Engineer: The target is a LAGLIDADG homing endonuclease domain-containing protein from the Parcubacteria group, and the binder is an 85-residue helical minibinder.

Target sequence: MYNGETTGISENMLVDKQLAKKPLSYEYIRGLTDGEGCFTFYPANFKKSNGDIVKRKIPAFAIRMHVRDMKLIEMVKETLELGEKVHAFRAWRNDGYNRGDNAALIVRRLGDLKNIIVPFFYRKLKGYKGKQFLEWLENIGNDPLVAQDYKLIYRLYKCGYYDKNPKFD

Starting binder: SIAEILKSLIDEYEKDPDDTELASAIVDIYIAAADRMTDEMFEIGYRFFDIMLAHWEKKGGKSEEIQNAMFRLGETMLDVDDARQ

What is the site like?

Analyst: It is mostly helical, spanning target residues Arg108 to Asn115 and Gln148 to Asn165, and it mixes hydrophobic side chains with charged ones, mainly lysine and arginine. The binder's third and fourth helices lie against it. Every structure and outcome here is computed, not measured.

Engineer: With the starting binder as the current lead, does the F49Y variant, in helix 3, bind less or more avidly?

Analyst: Far less avidly, by prediction. The binder's Phe49 rests against target Arg155 and Cys159, and with tyrosine no reliable binding arrangement emerges. The added hydroxyl may lack room or a partner there.

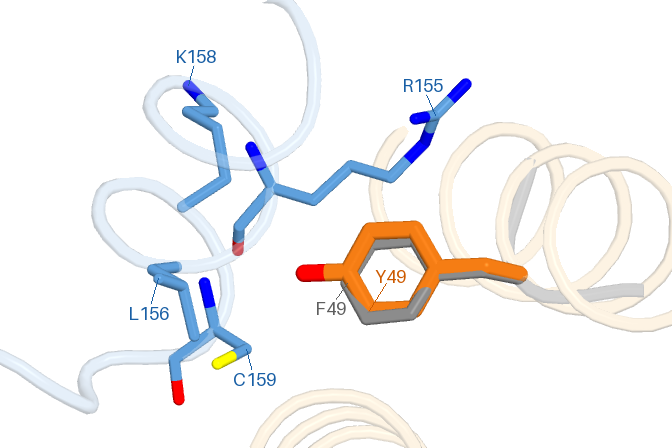
F49Y overlaid on the lead's pose, with the old side chain gray, the new one orange, and target Arg155, Leu156, Lys158 and Cys159 blue. Throughout, dashed lines are the polar contacts of just the one model drawn; some don't hold up in repeat predictions, and the text doesn't count them.

Engineer: Which direction does affinity move with F49H?

Analyst: Predicted affinity moves sharply downward, and the binder's placement becomes uncertain. Histidine keeps a ring, but a smaller, more polar one, probably a poor match for target Cys159 and the hydrocarbon stem of Arg155.

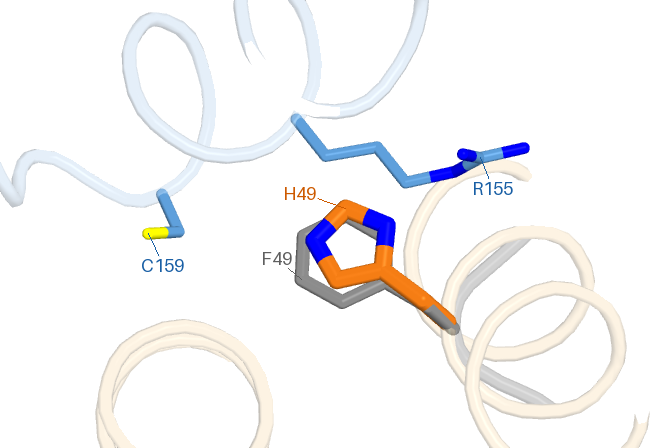
F49H overlaid on the lead's pose, beside target Arg155 and Cys159.

Engineer: A colleague asks whether M70V, in helix 4, binds more poorly or more strongly. What is your view?

Analyst: It is predicted to bind much more poorly. The binder's Met70 only grazes target Cys159, yet valine leaves no convincing complex. That light contact hardly explains the loss, though a short, branched residue may support the helix and its packing less well.

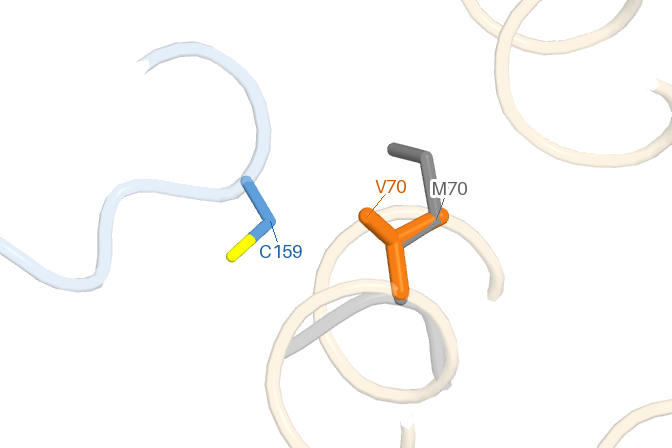
M70V superimposed on the lead's pose, near target Cys159.

Engineer: Sort F49Q into a bin: stronger binder, weaker binder or no change.

Analyst: A far weaker binder, as modelled. Glutamine replaces the flat ring against target Arg155 and Cys159 with a flexible, polar chain, and no dependable pose remains. Losing that hydrophobic face is the likely cost.

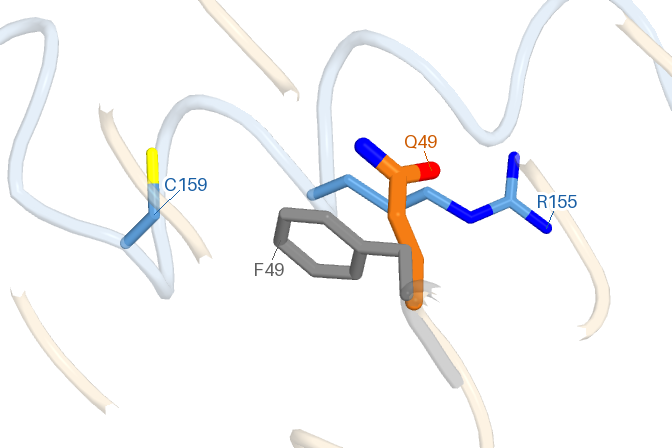
F49Q overlaid on the lead's pose, with target Arg155 and Cys159.

Engineer: Does the D50V variant, next along helix 3, bind less or more avidly than the current lead?

Analyst: Much less avidly, the prediction says. The binder's Asp50 forms a salt bridge with target Arg155. Valine has no charge to offer, which plausibly explains why the variant finds no clear placement.

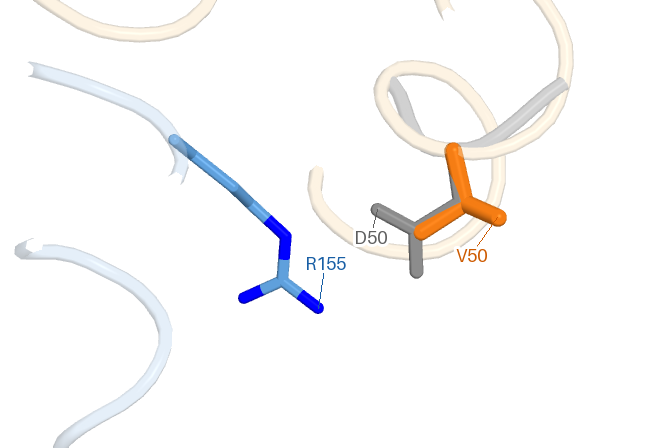
D50V superimposed on the lead's pose, beside target Arg155.

Engineer: Which way does affinity go with F49D?

Analyst: Steeply downward in the prediction, with no trustworthy pose. An acid near target Arg155 might look attractive, but aspartate is short and costly to shield from water. Binder position 49 seems to need nonpolar contact more than an opposite charge.

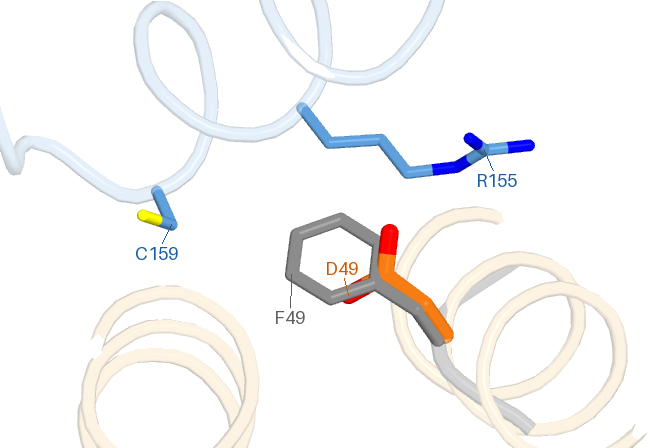
F49D overlaid on the lead's pose, near target Arg155 and Cys159.

Engineer: What should I tell my colleague about D50Y: poorer, comparable or stronger binding?

Analyst: Far poorer predicted binding. Tyrosine can in principle stack against arginine, but this variant has no well-defined complex. As with valine, the charge that pairs with target Arg155 is gone, and extra bulk apparently cannot replace it.

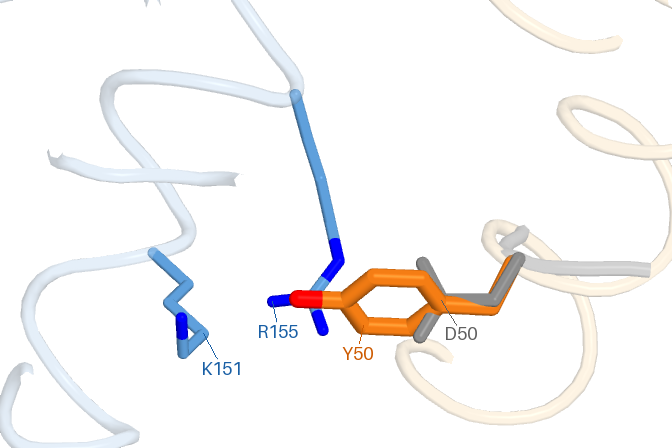
D50Y overlaid on the lead's pose, with target Lys151 and Arg155.

Engineer: Where does Q67I, in helix 4, belong: stronger, weaker or unchanged?

Analyst: Much weaker, as computed. Isoleucine brushes target Cys159 just as glutamine does. The binder's Leu53, Trp56 and Met70 gain packing against that cysteine, while its Glu57 loses a salt bridge to target Lys158. These mixed changes do not clearly explain so large a drop, but they show that added packing need not improve a design.

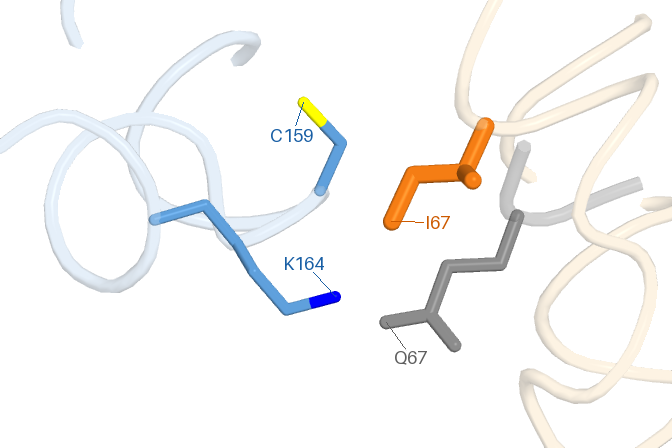
Q67I beside target Cys159 and Lys164.

Engineer: Is the G74Y variant, also in helix 4, a less or more avid binder?

Analyst: It is expected to be far less avid. The binder's Gly74 sits just within reach of target Leu156, and with tyrosine the docking becomes unreliable. Glycine presumably lets the helix approach closely, leaving too little space for a large ring.

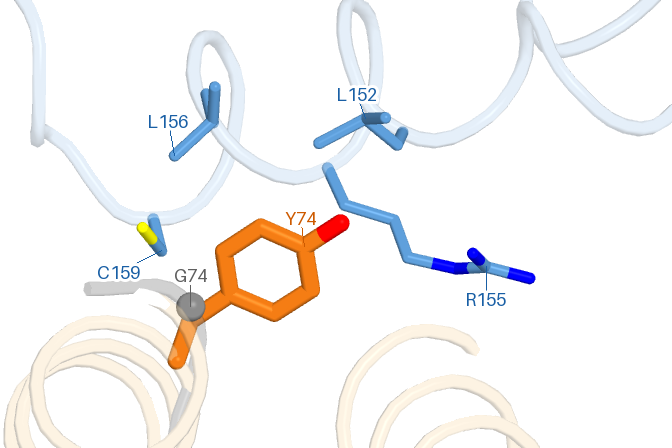
G74Y among target Leu152, Arg155, Leu156 and Cys159.

Engineer: In which direction does F49W take affinity?

Analyst: Far downward, by prediction, and no credible pose survives. Tryptophan is aromatic and largely hydrophobic, so those properties alone seem insufficient against target Arg155 and Cys159. Taken together, the swaps here suggest that both the size and the nonpolar character of phenylalanine matter.

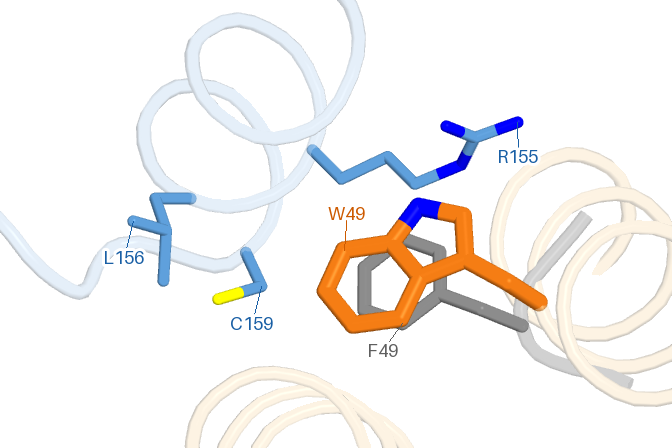
F49W beside target Arg155, Leu156 and Cys159.

Engineer: My colleague also asks how M70R compares with the current lead. What is your opinion?

Analyst: Its modelled binding is much poorer. Methionine's light touch on target Cys159 gives way to an unresolved arrangement. Arginine may be repelled by target Arg155 and Lys158, but since neutral valine also fares badly, methionine's own fit probably matters too. The starting binder remains the current lead.

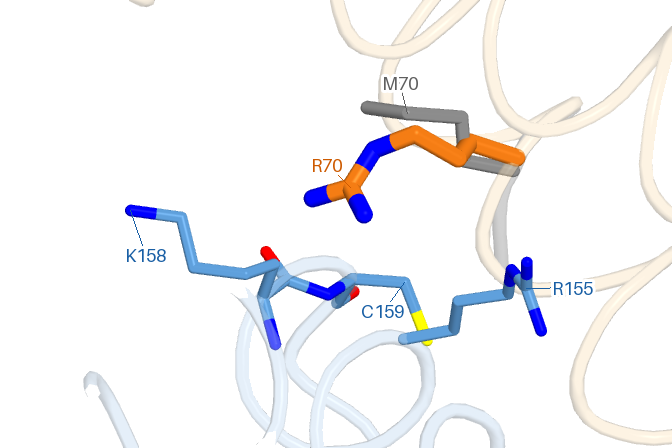
M70R superimposed on the lead's pose, with target Arg155, Lys158 and Cys159.

Engineer: Which bin takes L78I, in helix 4: stronger, weaker or no change?

Analyst: Stronger in the prediction, so this variant becomes the current lead. Both side chains lie against target Lys114, Leu156 and Tyr161, so the contacts do not explain the gain. Isoleucine is the same size but branches nearer the backbone, and may fit this largely nonpolar patch better.

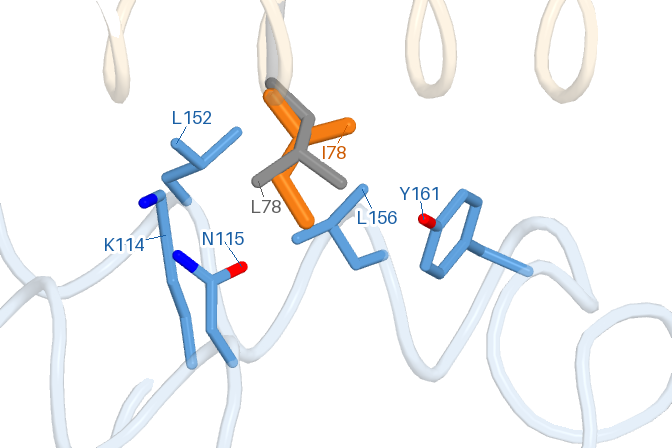
L78I among target Lys114, Asn115, Leu152, Leu156 and Tyr161.

Engineer: With Ile78 carried forward, does adding I31K in helix 2 make binding less or more avid?

Analyst: Far more avid, as predicted, and this is now the current lead. Neither isoleucine nor lysine makes a steady target contact, but the binder shifts its position. Its Tyr46 gains packing with target Gln148, its Phe49 with Leu156, and its Leu53 with Cys159. Meanwhile its Glu57 loses the salt bridge to target Lys158, and its Ile78 leaves target Leu156 and Tyr161. The effect looks indirect: lysine may change how the binder's helices settle together, seating helix 3 more favorably.

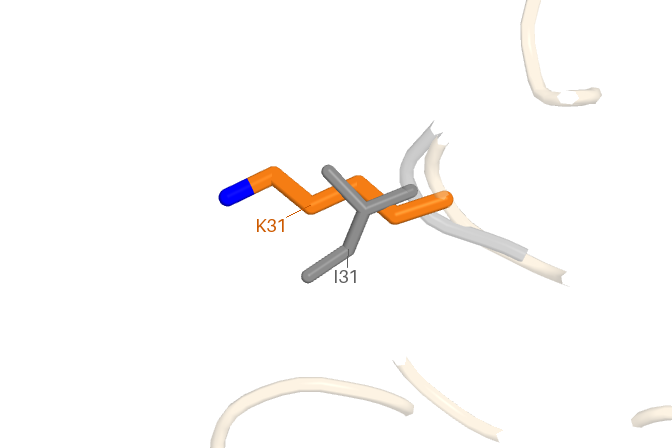
I31K with the previous binder overlaid on the new pose and no target residue near enough to draw.

Engineer: The current lead now carries Lys31 and Ile78. Which way does affinity move with E43N, in helix 3?

Analyst: Downward in the prediction, so Glu43 stays. That glutamate skims target Gln148, whereas asparagine makes no lasting contact. Elsewhere the binder's Asp82 loses a salt bridge that it makes to target Arg109 in the current lead. Asparagine is shorter and less suited to helices, and either property could contribute.

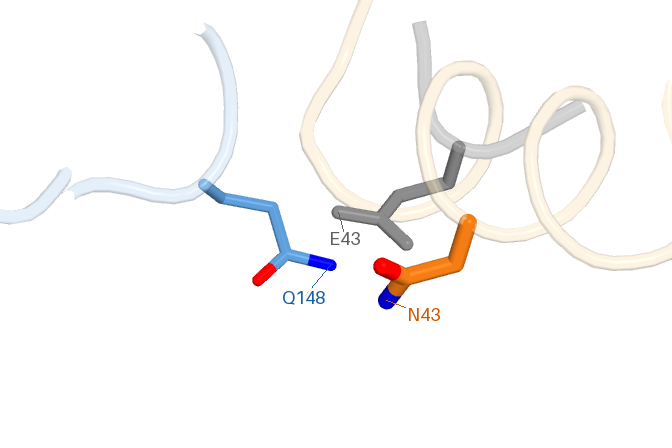
E43N near target Gln148.

Engineer: Should my colleague expect stronger, comparable or poorer binding from W56Y, also in helix 3?

Analyst: Far poorer, according to the prediction. Both rings sit against target Cys159, so the contacts leave the drop unexplained. Tryptophan's broader surface may fill the space, or brace the binder's helices, in a way tyrosine cannot.

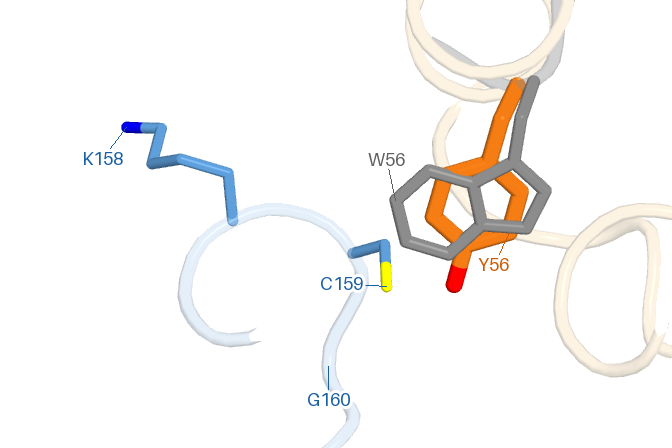
W56Y beside target Lys158, Cys159 and Gly160.

Engineer: Sort M70R, this time made on the current lead: stronger, weaker or no change?

Analyst: Much weaker again, as modelled. In this lead the binder's Met70 is packed against target Cys159, and arginine leaves the complex ill-defined. The same result in both backgrounds suggests that a flexible, nonpolar side chain suits this spot near the target's positive charges.

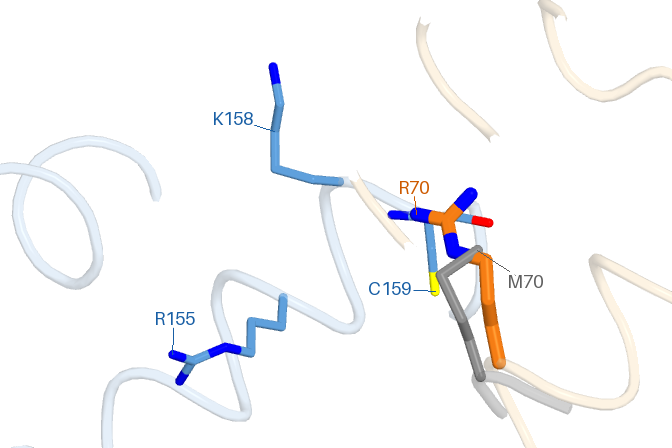
M70R overlaid on the current lead's pose, near target Arg155, Lys158 and Cys159.

Engineer: Does the D81L variant, late in helix 4, bind less or more avidly?

Analyst: More avidly, by prediction, and it becomes the current lead. Before the swap, the binder's Asp81 lies against target Leu110 and Asp149, putting like charges close together. Leucine touches the same residues, probably relieving that repulsion while giving Leu110 a hydrophobic partner. The binder's Gln85 also gains a hydrogen bond to the backbone of target Leu110, although its Asp82 loses the salt bridge to target Arg109.

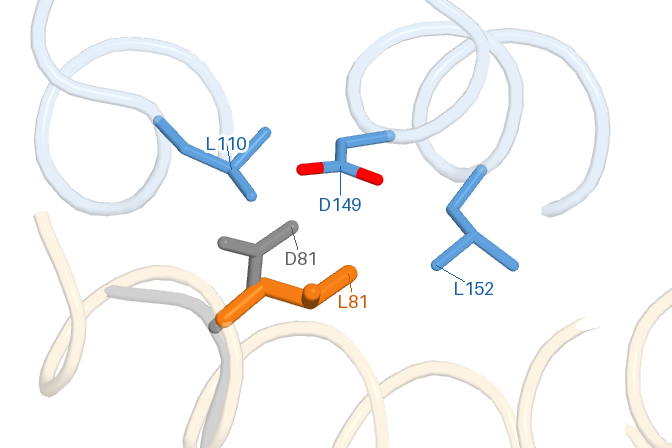
D81L beside target Leu110, Asp149 and Leu152.

Engineer: Which design ranks best overall?

Analyst: The one combining I31K, L78I and D81L. Its predicted binding is far better than the starting binder's, and its interface is modelled with confidence.

Final binder: SIAEILKSLIDEYEKDPDDTELASAIVDIYKAAADRMTDEMFEIGYRFFDIMLAHWEKKGGKSEEIQNAMFRLGETMIDVLDARQ

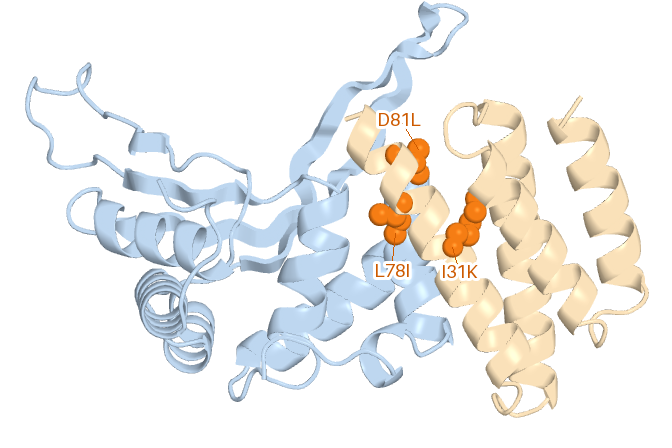
The whole final complex, with the target pale blue, the binder pale orange, and the I31K, L78I and D81L side chains as orange spheres.

Engineer: What does this target want from a binder?

Analyst: The predictions favor a hydrophobic cluster around target Cys159, formed by the binder's Phe49, Leu53, Trp56, Met70 and Phe71, with an acid at binder position 50 to pair with target Arg155. Shape appears to matter, since Phe49, Trp56 and Met70 each outrank every replacement tried.

They also favor branched hydrophobic residues at binder positions 78 and 81, with isoleucine against target Leu110, Lys114 and Leu152, and leucine against Leu110 and Asp149. Glutamine is preferred at binder position 67, where it hydrogen bonds to the backbone of target Cys159 in the final design, as are glutamate at 43 and, away from the interface, lysine at 31. The binder's Tyr46 and Glu75 hydrogen bond to target Asp149 and Tyr161 respectively, though no swap tests them, nor Leu53 or Phe71.

On the binder, the predictions argue against polar or larger residues at 49, losing the charge at 50, a smaller ring at 56, valine or arginine at 70, a bulky ring at 74, and an acid at 81 facing the target's Asp149.